Side-chain changes at the interface of a minibinder and a YCII-related domain

A surface that mixes hydrocarbon, charge and exposed backbone poses a chemical problem, because a binder must cover its nonpolar parts while accommodating polar groups that would otherwise face water. The target here, a YCII-related domain-containing protein from Actinomycetes, presented such a site, with aliphatic, aromatic and basic side chains spread over helices, strands and a loop.

Target sequence: MPQNEMKAKPDERHSGAQKVVFLCFTEPISLSPEEMRPHLDAHKAWLAEMERSSVLFLAGPMLDENYRFSGSGLFVLRADSMSEAASIADADPFHANGIRKYKLVPWQINEGSMEIKASLSDGKFRLV

The starting design was a helical minibinder of 89 residues: SSEEIDARLKKEIAEALKELEAAVKKLPKPPQKILDLVERVKNGELDDPDLAKDLEFMVMGLETPEEEEMVLAALRLWVLASLYERRQQ

Structure prediction before any mutation:
Amino acid sequence: MPQNEMKAKPDERHSGAQKVVFLCFTEPISLSPEEMRPHLDAHKAWLAEMERSSVLFLAGPMLDENYRFSGSGLFVLRADSMSEAASIADADPFHANGIRKYKLVPWQINEGSMEIKASLSDGKFRLV
Amino acid sequence: SSEEIDARLKKEIAEALKELEAAVKKLPKPPQKILDLVERVKNGELDDPDLAKDLEFMVMGLETPEEEEMVLAALRLWVLASLYERRQQ
């Protein structure tokens, strides 16, 4: 299979470099709310800081095929290396305190599109 | 067919709503955010991402199995309703 045909260059509206992000698959070690509750506020603060700093690209819970929350989640992290991404993930209070564990996978974004609908009168926007 | 998918989603939404309402009745003081969710789904008003995020965090901080059942049912209802509404656009 010719590999050169699969290496399309991004258009000029995107950076000229391939975008690599890090998929952080997180899952509970304990399902005990009693063990999670003491760290929940710190975890929320960590998430908010990661989103504010643009380190966190996307995040959310994993759902099963019946759209039920499974306990697992995904953080998509912007980082410059696997070791940097690991340091970021280690800093999540749930990971640091043994409440959850994670697996980190580098992921190259080559295809896709995103549309944003902004409504000026009510100040809302949505990804479409 | 698209009509079969929509009909199935409508049925699943109705079942999820019944499950949520039953779970809410098990609690003496259901959170207002959950009661608001029920009304928003009935009215097709699913454009509040703060509510969806609040539900996800509620799952992590729950004290009782009854509260857990309620919040999980609310999350599922929100997901199903959102999928249905996306298809109507």

All structures and binding effects described here were computed, and none was measured. Each trial made one or two changes to the best binder so far, called the parent sequence, and the variant was ranked against that parent. At the outset, the binder met the target through its third and fourth helices and the loop between them.

Trial 1. L72I and L83D changed two leucines of the binder's fourth helix, which lay against target F69 and Y67, respectively. The pair was predicted to be strongly deleterious. The variant could not be placed reliably on the target. A carboxylate beside an aromatic ring, or a β-branched residue in the helix, may have been responsible, but the two were not tested separately.

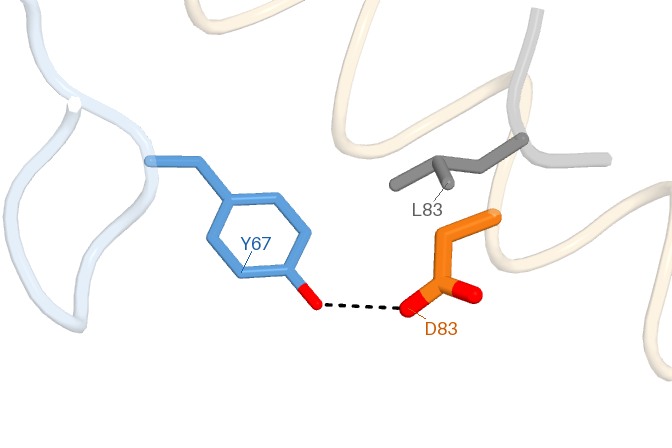
L83D beside target Y67, with the old side chain in gray, the new one in orange and the target in blue. Here and below, any dashes link polar atoms that lie close in one sampled model; the discussion ignores those that don't recur across predictions.

Trial 2. G61A added a methyl group to a third-helix glycine that only grazed target R37 and L40. The prediction was strongly deleterious, and no well-defined complex emerged. Glycine may have allowed a close approach to the target helix that left no room for a side chain.

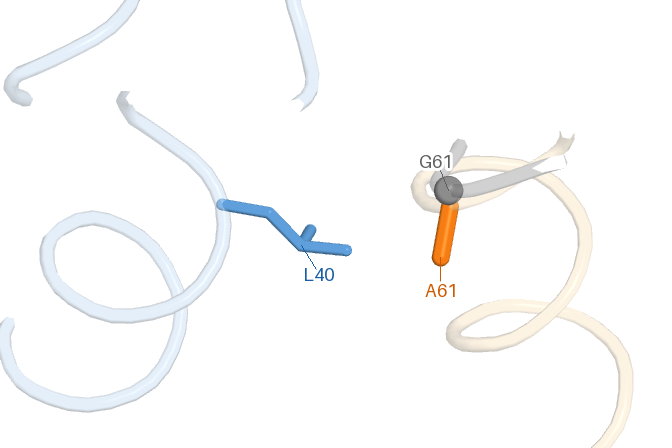
G61A near target L40, with the variant overlaid on the parent's pose.

Trial 3. Binder E56, in the third helix, rested on target P61, and E56D shortened it by one methylene while keeping its charge. This change was predicted to be strongly deleterious. The binding mode became uncertain, suggesting that this particular parent depended on the reach of glutamate or its greater preference for a helix.

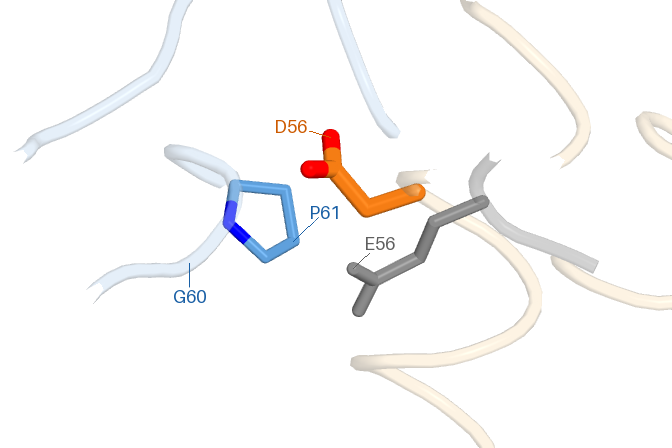
E56D with target G60 and P61.

Trial 4. E56W put a large aromatic ring in place of the same glutamate next to target P61. A strongly deleterious effect was predicted. The binder had no dependable placement, perhaps because the indole was too bulky or too nonpolar for the position.

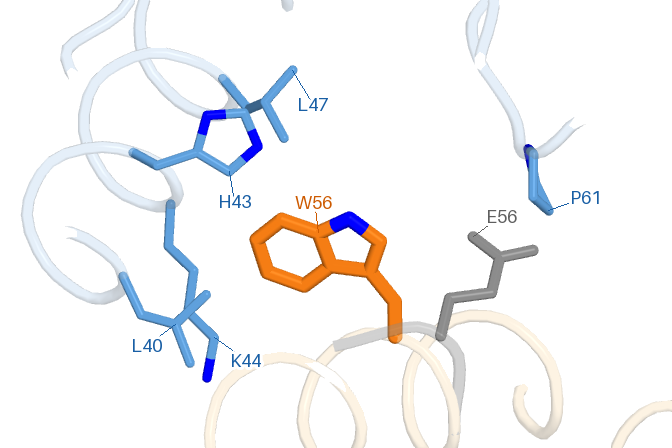
E56W overlaid on the parent's pose, among target L40, H43, K44, L47 and P61.

Trial 5. V59Y enlarged a third-helix valine that touched target F69, while L62A trimmed a loop leucine whose backbone formed a hydrogen bond with target R37. Together they were predicted to be beneficial, and both entered the parent sequence. Binder Y59 reached target P33 as well as F69, and binder A62 kept the backbone bond, which needs no particular side chain. The broader aromatic surface was a plausible cause, although neither change was isolated.

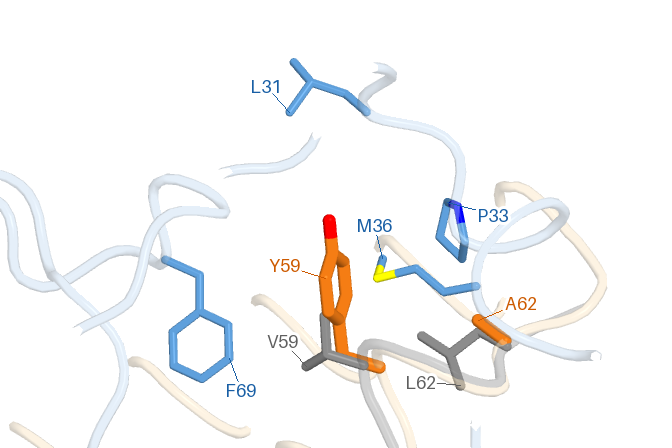
V59Y and L62A with target L31, P33, M36 and F69.

Trial 6. L72Q introduced an amide where the binder's leucine had leaned on target F69. It was predicted to be strongly beneficial and was carried forward. Binder Q72 lay against target R68 and F69 and formed a hydrogen bond to the backbone of the latter. Elsewhere, binder L55 and V71 came to touch target F69, and binder E63 formed a salt bridge with target R37. Binder A62 lost its backbone bond, while binder R76 and V79 drew away from target R68 and L63, respectively. The amide probably helped by pairing with a backbone group that leucine could cover but not satisfy.

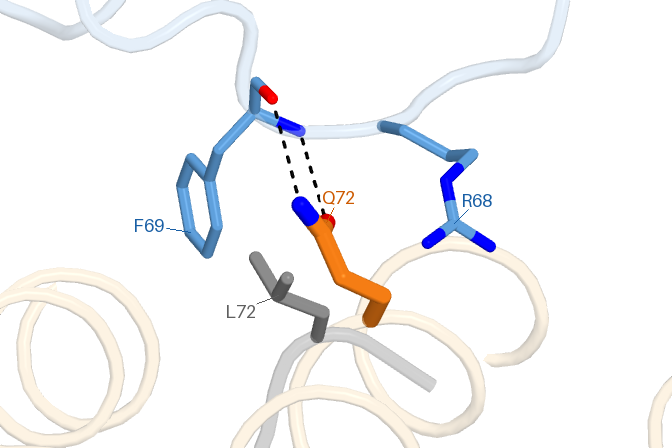
L72Q beside target R68 and F69.

Trial 7. F57M replaced a third-helix ring that covered target K44 and L47, and E63R reversed the charge of the loop residue paired with target R37. The combination was predicted to be strongly deleterious. The binder shifted, and neither new side chain held a consistent contact. Loss of aromatic packing and repulsion between arginines were both reasonable explanations, and the trial could not distinguish them.

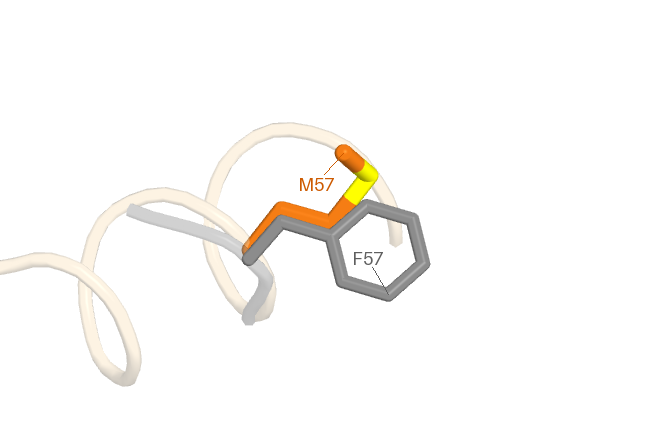
F57M with the parent overlaid on the new pose, and no target residue near enough to be drawn.

Trial 8. E56D was made in the current parent sequence, where the glutamate touched both target P61 and F69. Here the change was predicted to be neutral, and it was not kept. Aspartate preserved both contacts, and binder L75 gained one with target L63. The contrast with trial 3 suggested that an interface better anchored elsewhere could tolerate the shorter acid.

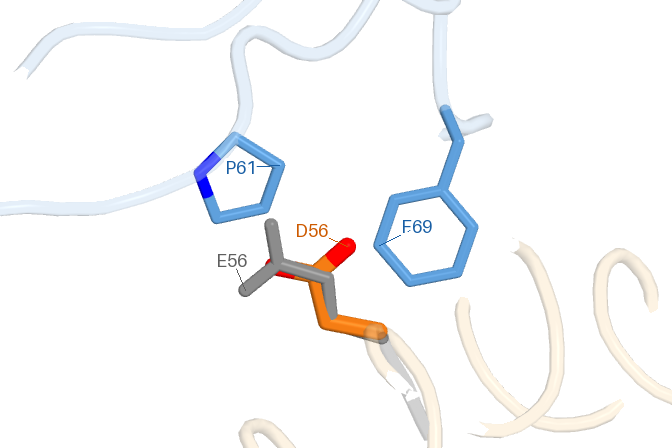
E56D with target P61 and F69.

Trial 9. In the fourth helix, binder R76 donated a hydrogen bond to the backbone of target N66, and R76K exchanged its guanidinium for an amine. The predicted effect was neutral, leaving the parent unchanged. Lysine only brushed target N66 and Y67, and binder L83 lost contact with target Y67. The arginine's hydrogen bond therefore seemed to contribute little.

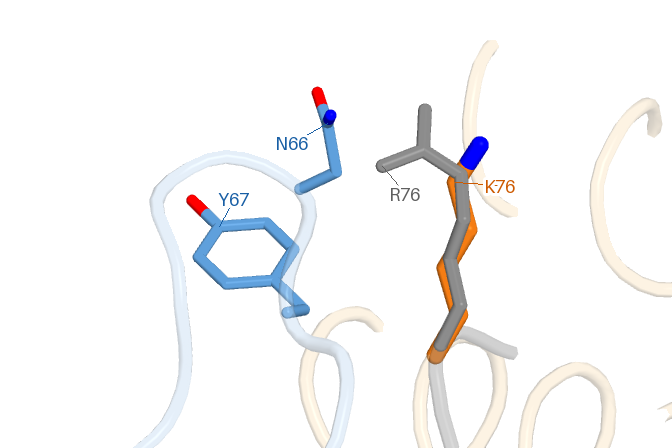
R76K near target N66 and Y67.

Trial 10. E56V substituted a branched hydrocarbon for the glutamate lying against target P61 and F69. It was predicted to be strongly deleterious, with no credible arrangement of the two proteins. Loss of polarity may have been the cause, possibly compounded by valine's poor fit in helices.

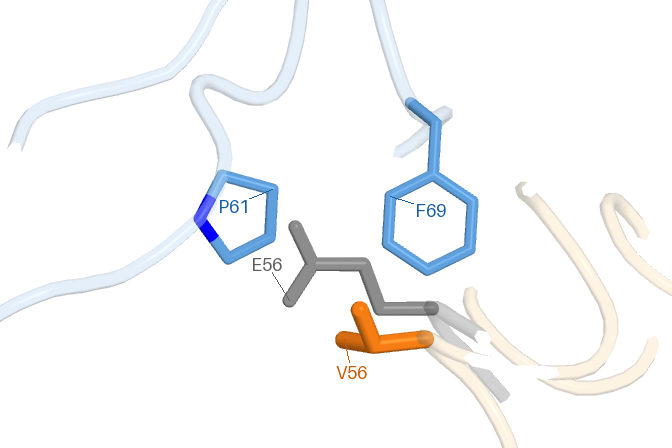
E56V superposed on the parent's pose, with target P61 and F69.

Trial 11. R76M removed the arginine bonded to the backbone of target N66, and L80D placed an acid where a fourth-helix leucine met target Y67. These changes were predicted to be deleterious. Binder M76 made only marginal contact with target N66 and Y67, and binder D80 had no persistent partner. Since the arginine's bond had seemed dispensable in trial 9, lost cover of the tyrosine was the likelier cause, though loss of the positive charge could also have mattered.

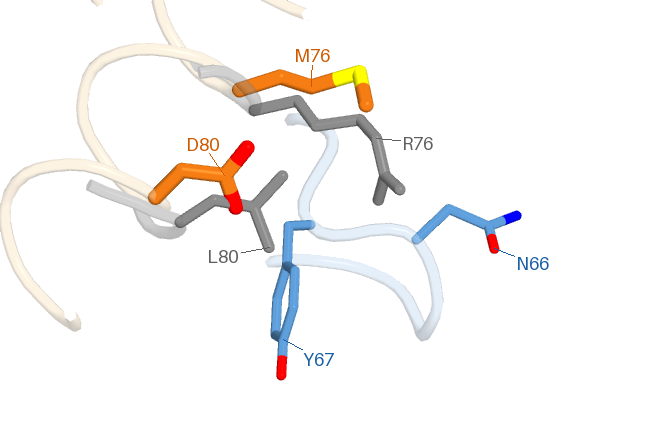
R76M and L80D beside target N66 and Y67.

Trial 12. E56A cut the side chain touching target P61 and F69 back to a methyl group. The predicted result was strongly deleterious, and the complex was poorly defined. Because alanine is small and favors helices, crowding and helix disruption were unlikely explanations, which pointed to the missing polar group or its reach.

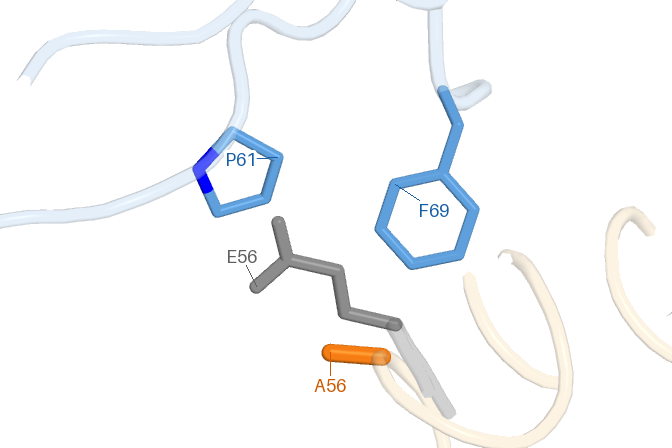
E56A overlaid on the parent's pose, near target P61 and F69.

Trial 13. With E56M, the glutamate contacting target P61 and F69 gave way to a flexible, nonpolar side chain of similar length. This was predicted to be strongly deleterious. No trustworthy binding geometry remained to inspect, but length alone evidently did not suffice, and the position appeared to need a polar end.

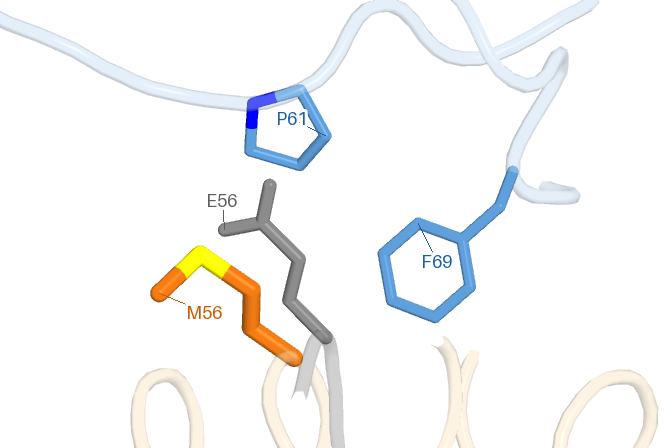
E56M set in the parent's pose, with target P61 and F69.

Trial 14. L75N introduced a short amide where a fourth-helix leucine rested against target R68 and F69. The change was predicted to be beneficial and joined the parent sequence. Binder N75 still touched target F69 and now formed a hydrogen bond to the backbone of target Y67. A salt bridge also appeared between binder D47 and target K124. As at binder position 72, the gain probably came from giving the target loop's backbone a polar partner.

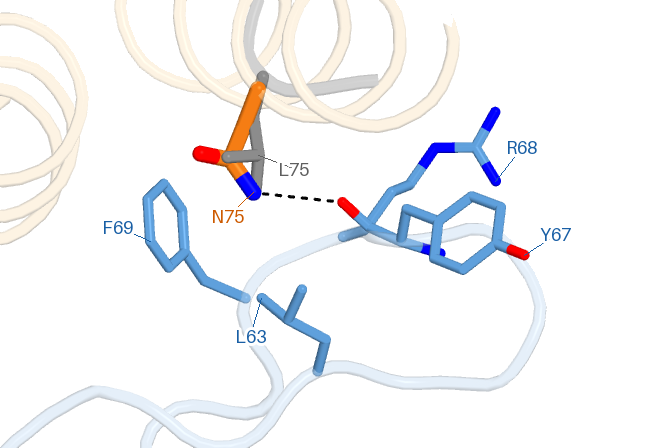
L75N among target L63, Y67, R68 and F69.

Trial 15. V71L lengthened a fourth-helix residue that adjoined target F69. The prediction was neutral, so valine stayed. Leucine made only glancing contact with that ring, and binder L55 lost its own contact there, suggesting that both interactions were peripheral.

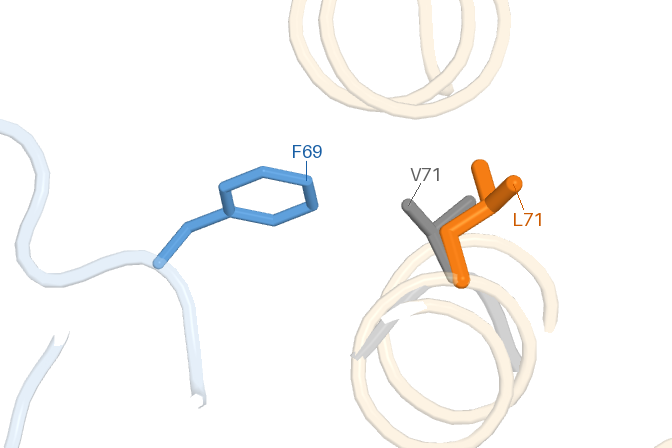
V71L beside target F69.

Trial 16. E56Q replaced the carboxylate next to target P61 and F69 with an amide of nearly the same shape. It was predicted to be neutral and was not adopted. Glutamine kept both contacts. Taken with the other variants at this position, the result implied that polarity mattered more than negative charge, although contacts with two nonpolar target residues did not explain why.

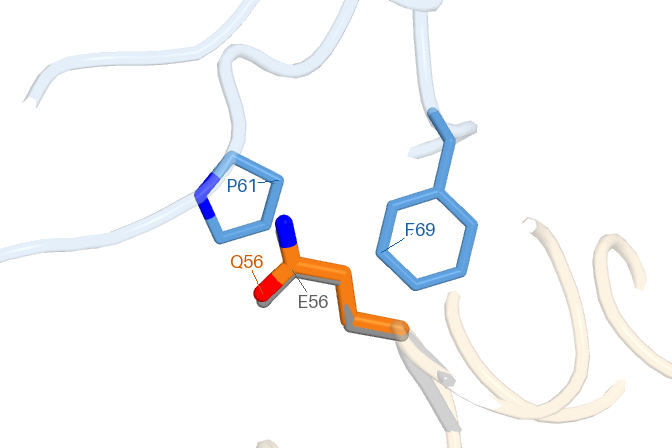
E56Q with target P61 and F69.

Trial 17. Binder E63 lay along target R37 and formed a salt bridge with it, and E63I made this loop position nonpolar. A neutral effect was predicted, and glutamate was retained. Isoleucine touched target P33, E34 and R37, but the salt bridge was gone, as was that between binder D47 and target K124. Wider packing may have offset the loss of ion pairs, which often contribute little when exposed to water.

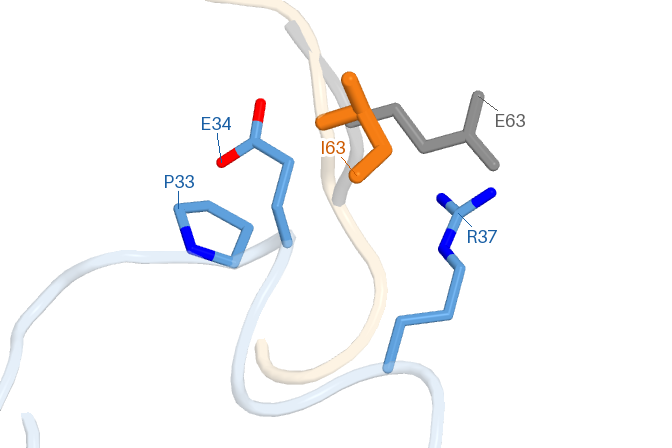
E63I near target P33, E34 and R37.

Trial 18. Q72N shortened the amide that touched target R68 and F69 and bonded to the latter's backbone, while L83F enlarged a leucine beside target Y67. Jointly they were predicted to be neutral, and neither was kept. Binder N72 preserved the hydrogen bond and the contact with target R68, but no longer lay against target F69. Binder F83 still met target Y67, and binder M60 additionally reached target H43. The backbone bond may thus have been the important feature, though the two changes could have offset each other.

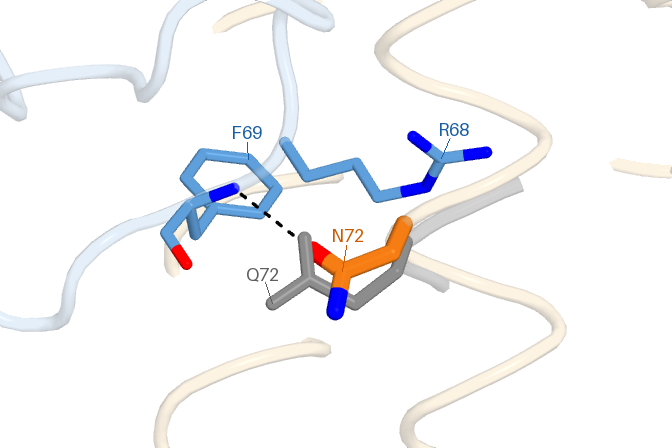
Q72N beside target R68 and F69.

Trial 19. R76K was made in the parent containing N75, where the arginine bonded to the backbone of target N66 and sat near the like charge of target R68. The change was predicted to be neutral, and the parent stood. Lysine settled against target Y67. Binder E19 lost a salt bridge with target R68, and binder V71 and L83 lost contact with target F69 and Y67, respectively. Reduced repulsion and the new contact may have balanced these losses.

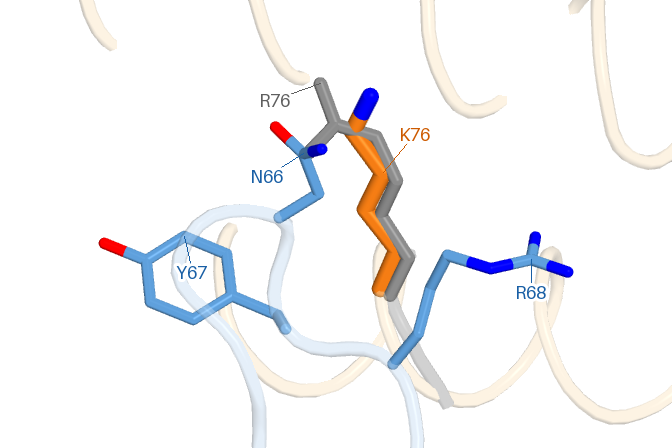
R76K with target N66, Y67 and R68.

The best design overall was that of trial 14, which carried V59Y, L62A, L72Q and L75N. Its modelled interface was well defined, and its predicted binding ranked far above that of the start.

Final sequence: SSEEIDARLKKEIAEALKELEAAVKKLPKPPQKILDLVERVKNGELDDPDLAKDLEFMYMGAETPEEEEMVQAANRLWVLASLYERRQQ

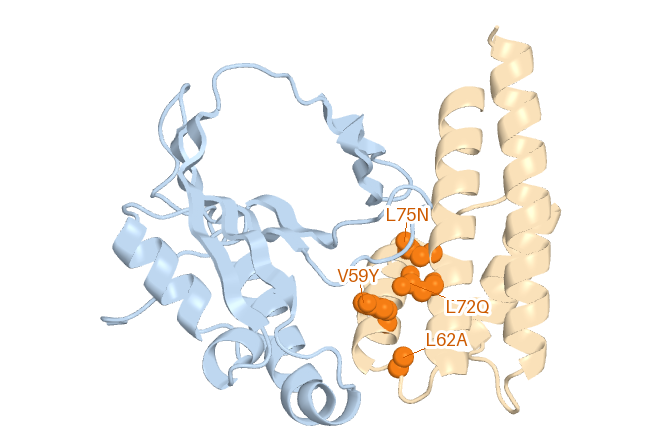
The whole final complex, with the target in pale blue, the binder in pale orange and side chains that differ from the start as orange spheres.

The predictions favored a binder that engaged both the rings and the backbone of the target loop from N66 to F69. Amides at binder positions 72 and 75 bonded to that backbone, and each outperformed leucine. Around them, binder Y59, with L55 and V71, covered target F69, while binder V79, L80 and L83 gave target Y67 a nonpolar face. Against the target helices, the best design kept aromatic F57, nonpolar M60 and the minimal G61. Binder position 56 called for a polar side chain: glutamate, or glutamine or aspartate in the improved parents. Binder position 63 accepted glutamate or isoleucine, and position 76 arginine or lysine.

The predictions argued against nonpolar residues at binder position 56 and against even a methyl group at 61. Acids at binder positions 80 or 83, methionine at 57 and arginine at 63 also appeared best avoided, although each was tested only alongside another change.